# Side-chain changes in a minibinder against MraZ

The target was the transcriptional regulator MraZ from Methylibium petroleiphilum. The site examined was largely helical, bordered by loop and strand residues, and mixed nonpolar with charged side chains.

Target sequence: MAEIVFQGASALALDAKGRLAVPARHRDVLGALAQGRLTLTKHPVGCLLVFPRPAWEGFRDKVAALPLRAEGWKRIFLGNAMDVEIDASSRVLVSPELRQAAGLVKDVMLLGMGSHFELWDVQRYQAHEAEVMQQGLPESLGDFSF

Starting sequence of the 79-residue minibinder: SVLARYRPLSDAEFERRFGIFKEFYLFGKESARFQPGSREIQEFYEQMRRDYNLLRRLRRYRRGEGPPPSDADRDREDQ

All structures and binding outcomes described here were computed by a prediction model, and none was measured. Each mutant was made from the running best, initially the starting design.

## 1. Positions 33, 44 and 50

The variant with R to H at position 33, F to M at position 44 and R to Y at position 50 showed unchanged, poor predicted binding. The changes removed positive charges from binder helices 2 and 3 and replaced a helix 3 ring with a flexible chain. Neither this mutant nor the starting design could be placed reliably on the target, and the changes were dropped.

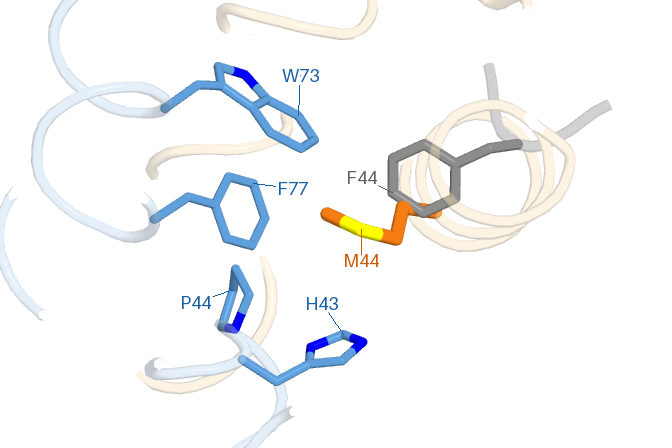
F to M at position 44 near target H43, P44, W73 and F77, with the old binder laid onto the new pose (old side chain gray, new orange, target residues blue). Only one of the repeated predictions is pictured each time, with dashes for its possible hydrogen bonds; the text goes by what most predictions agree on, which may be fewer bonds.

## 2. Positions 17, 28 and 31

For R to F at position 17, G to Y at position 28 and S to L at position 31, the model expected binding to remain poor. All three added hydrophobic surface to binder helix 2, but no dependable binding mode emerged. The starting design remained the running best.

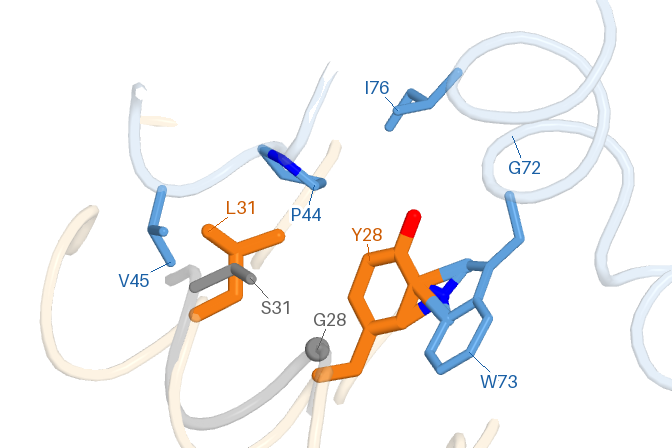
S to L at position 31 and G to Y at position 28, with target P44, V45, G72, W73 and I76.

## 3. Position 21

Taken on its own, F to W at position 21 appeared binding-neutral in the prediction. With the larger ring on helix 2, the binder's placement stayed uncertain, leaving no contacts to interpret. The change was not kept.

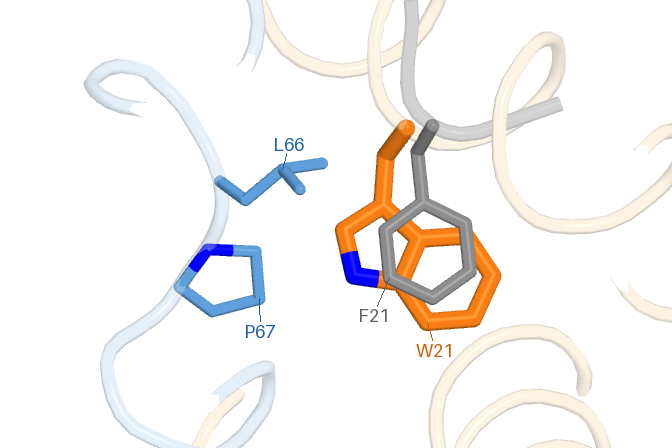
F to W at position 21, with target L66 and P67.

## 4. Position 28

If tested, G to F at position 28 was expected to come out level with the running best. Phenylalanine generally suits a helix better than glycine, but this helix 2 mutant still lacked a settled orientation on the target and was set aside.

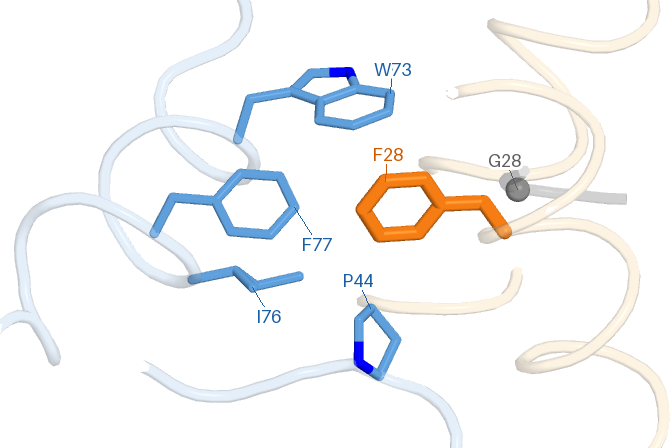
G to F at position 28, with target P44, W73, I76 and F77.

## 5. Position 35

The variant with Q to L at position 35 showed equally poor predicted binding. Exchanging a polar amide for a nonpolar side chain in a binder loop produced no credible interface, so glutamine stayed.

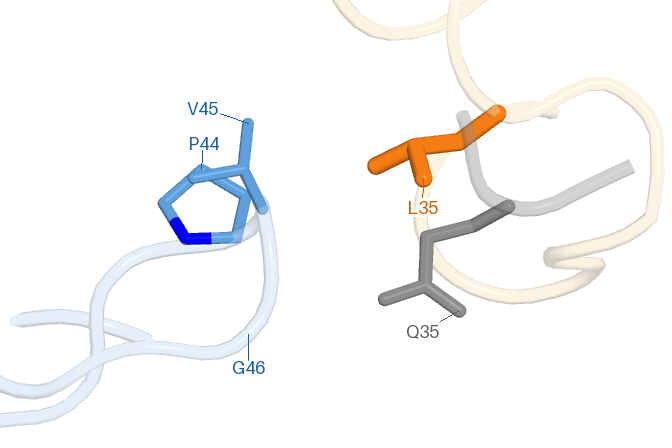
Q to L at position 35, with target P44, V45 and G46.

## 6. Positions 34 and 44

For F to M at position 34 with F to T at position 44, the model expected binding to rise. The binder now took a defined position, with its M34 in helix 2 against target E131 and V132, and its T44 in helix 3 against target G72 and W73. Removing a bulky ring may have let the helices settle onto the site, although this mutant did not separate the two changes. Both were carried forward.

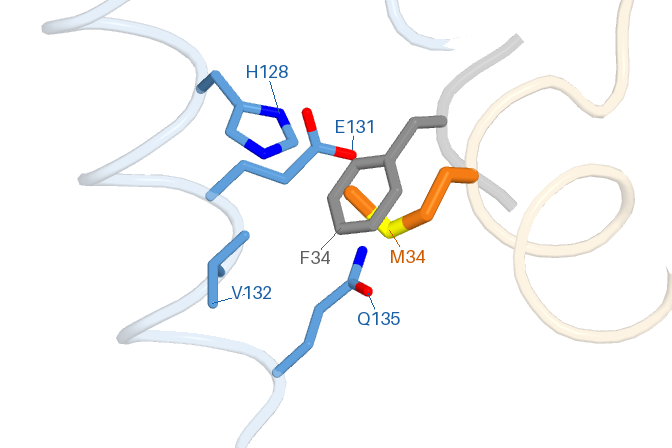
F to M at position 34, with target H128, E131, V132 and Q135.

## 7. Positions 6 and 28

Taken together, Y to W at position 6 and G to T at position 28 appeared to disfavor predicted binding strongly. Binder Y6, in helix 1, had only grazed target A65 and P67, and binder G28 had just reached target W73. With both enlarged, the binder lost its defined placement. Crowding at either position was a plausible cause, and neither change was kept.

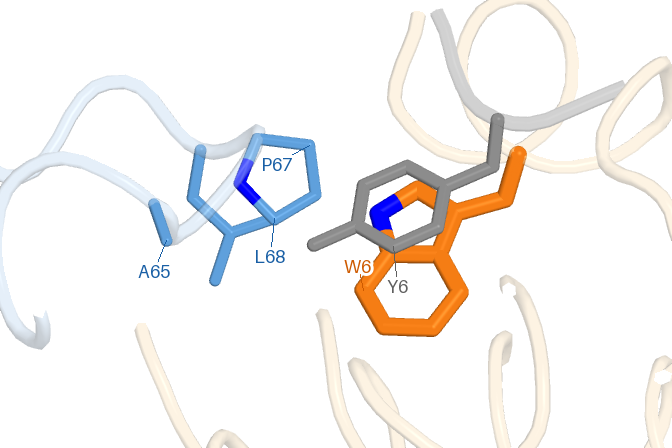
Y to W at position 6, with target A65, P67 and L68.

## 8. Positions 24 and 31

If tested, F to Y at position 24 with S to F at position 31 was expected to come out far behind the running best. On helix 2, binder F24 had nestled among target F59, K62, V63, L66, W73 and F77, while binder S31 lightly met target P44 and W73. The mutant could not be positioned reliably and was discarded. A hydroxyl in that mostly nonpolar pocket, a large ring replacing serine, or both could have been responsible.

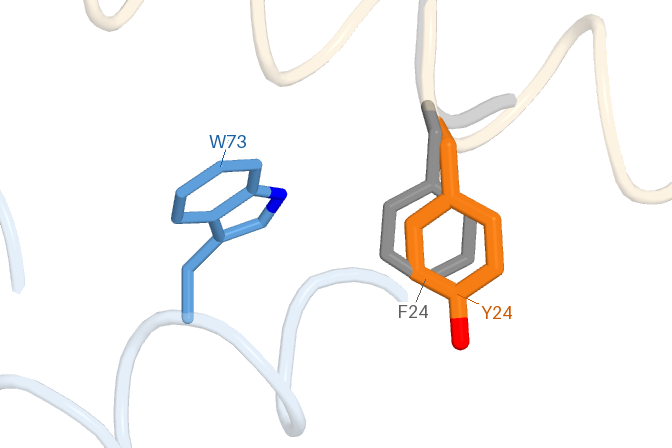
F to Y at position 24 near target W73, with the old binder laid onto the new pose.

## 9. Position 23

The variant with E to Y at position 23 showed much poorer predicted binding. Binder E23, in helix 2, had formed a salt bridge with target K62, which neutral tyrosine could not reproduce. This change alone left the binding mode uncertain, suggesting that the charge pair helped locate the helix, though the ring's bulk may also have interfered. Glutamate was retained.

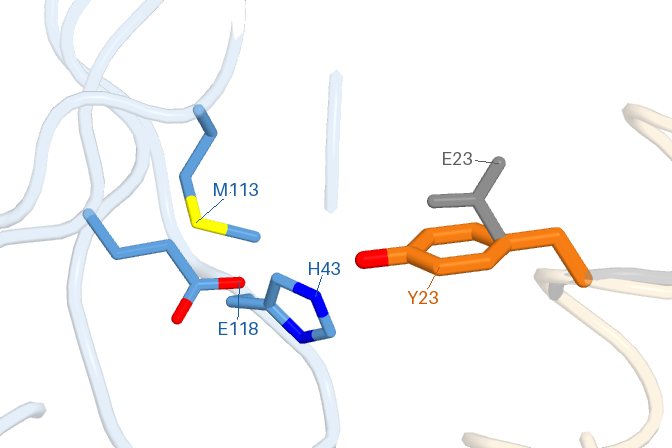
E to Y at position 23 near target H43, M113 and E118, with the old binder laid onto the new pose.

## 10. Positions 27, 34 and 44

For F to M at position 27, M to F at position 34 and T to I at position 44, the model expected binding to rise sharply. Binder M27, in helix 2, met the same target residues as the ring it replaced: H43, P44, W73 and F77. The restored binder F34 lay against target V45, H128 and E131, whereas methionine had met E131 and V132. Binder I44 kept threonine's contacts with target G72 and W73, and binder R33 gained one with target Q135.

Flexible methionine may have fitted the aromatic surface more closely, and isoleucine may have suited the tryptophan better than polar threonine. No single change could be credited, and all three entered the running best.

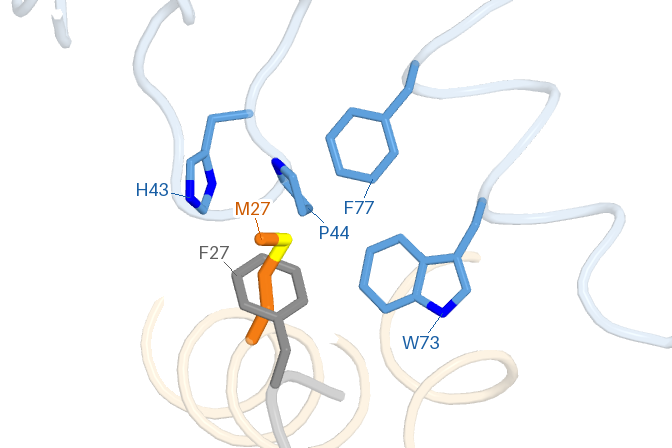
F to M at position 27, with target H43, P44, W73 and F77.

## 11. Position 5

Taken on its own, R to E at position 5 appeared to favor binding in the model. Binder R5, in helix 1, had rested against P67 in a target loop. Glutamate preserved that contact, reached target L68 and formed a hydrogen bond to its backbone. Unlike arginine's side chain, a carboxylate can accept a hydrogen bond from a backbone amide, which probably explained the gain. The change was carried forward.

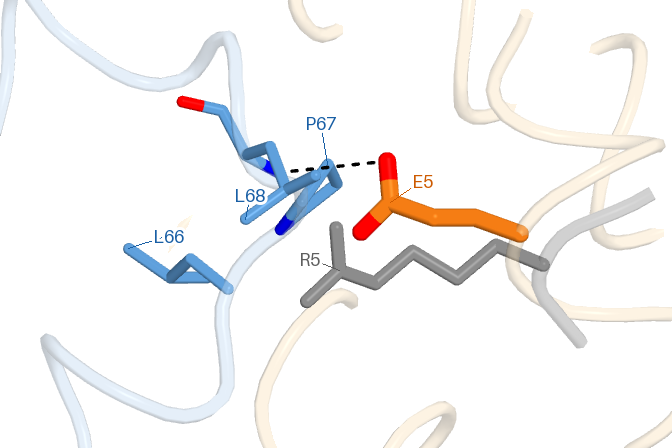
R to E at position 5, with target L66, P67 and L68.

## 12. Position 34

If tested, F to M at position 34 was expected to come out about level with the running best. Binder F34 had touched target H128, E131 and V132, and methionine kept the first two. Binder R33 gained a salt bridge with target E131, while binder Q35 lost its packing and backbone hydrogen bond with target V45.

Phenylalanine stayed. The tolerance for either residue hinted that the gains in mutants 6 and 10 came from the accompanying changes, although the backgrounds differed.

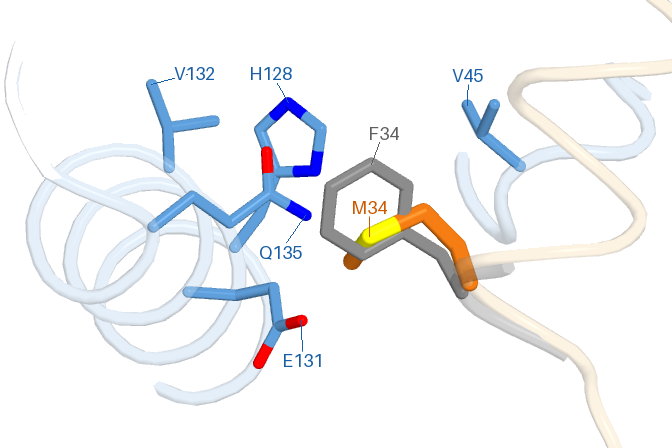
F to M at position 34, with target V45, H128, E131, V132 and Q135.

## 13. Position 21

The variant with F to V at position 21 showed slightly better predicted binding. Both side chains contacted target P67, and the differences lay elsewhere. Binder I20 reached target L66, and binder S31 formed a hydrogen bond to the backbone of target V45. Meanwhile, binder R17 lost its hydrogen bond to the backbone of target A65, and binder F24 lost contact with target K62. The smaller residue may have allowed helix 2 to shift a little. This mutant became the running best.

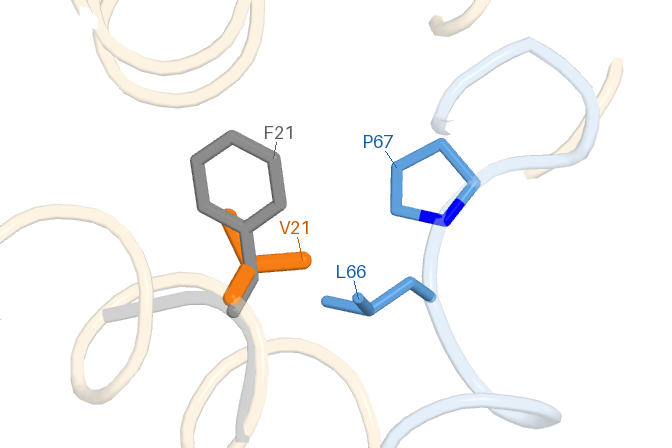
F to V at position 21, with target L66 and P67.

## 14. Position 20

For I to Y at position 20, the model expected binding roughly to hold. Isoleucine, on helix 2, had lain against target K62 and L66, whereas tyrosine met K62 and A65. Binder L26 gained contact with target S140 and binder R33 a hydrogen bond to the backbone of target G136, but the bond from binder S31 to target V45 disappeared. Gains and losses may have cancelled, and isoleucine was retained.

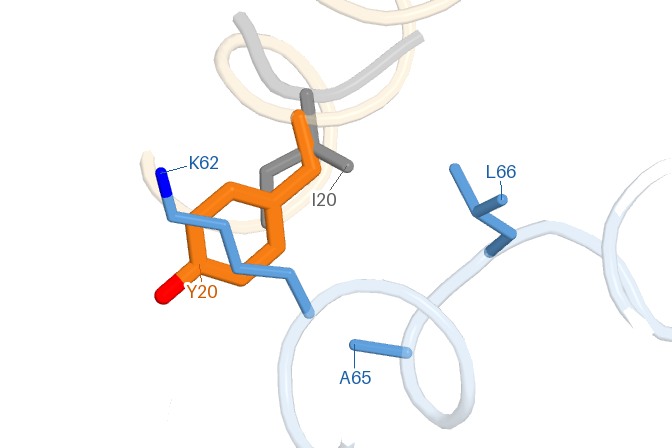
I to Y at position 20, with target K62, A65 and L66.

## 15. Position 26

Taken on its own, L to H at position 26 appeared roughly neutral for predicted binding. Neither residue at this helix 2 position touched the target consistently, which probably accounted for the tolerance. Elsewhere, binder Y6 gained a hydrogen bond to the backbone of target A65, binder S31 lost its bond to target V45, and binder R74 approached the similarly charged target R69. The change was not adopted.

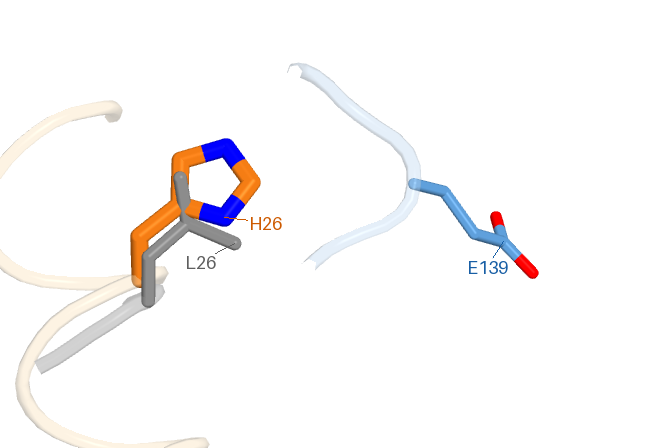
L to H at position 26, with target E139.

## The final design and what the predictions favored

Mutant 13 was the best overall, with a confidently modelled interface and far better predicted binding than the start. It carried R to E at position 5, F to V at position 21, F to M at position 27 and F to I at position 44.

Final sequence: SVLAEYRPLSDAEFERRFGIVKEFYLMGKESARFQPGSREIQEIYEQMRRDYNLLRRLRRYRRGEGPPPSDADRDREDQ

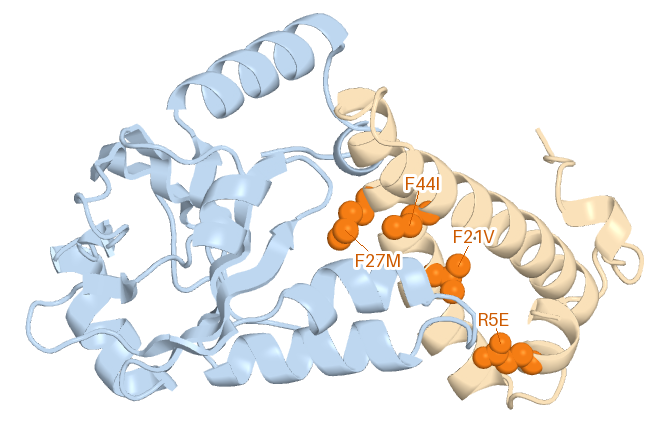
The whole final complex, with the target pale blue, the binder pale orange and the side chains that differ from the start as orange spheres.

The predictions favored a nonpolar core around target W73 and F77, with phenylalanine at binder position 24 and methionine at 27. Binder I44 and M48 also met target W73 from helix 3. The choices at 27 and 44 were supported only in combination with other changes. Position 34 accepted phenylalanine or methionine, and valine was slightly preferred to phenylalanine at 21.

Around this core, the model favored glutamate at binder position 23 to pair with target K62, and at position 5 to meet the backbone of target L68. Binder S31 and Q35 supplied hydrogen bonds to the backbone of target V45, while binder positions 20 and 26 tolerated the alternatives tried. The predictions argued against tyrosine at binder position 23, and against the paired enlargements at 6 and 28 or at 24 and 31.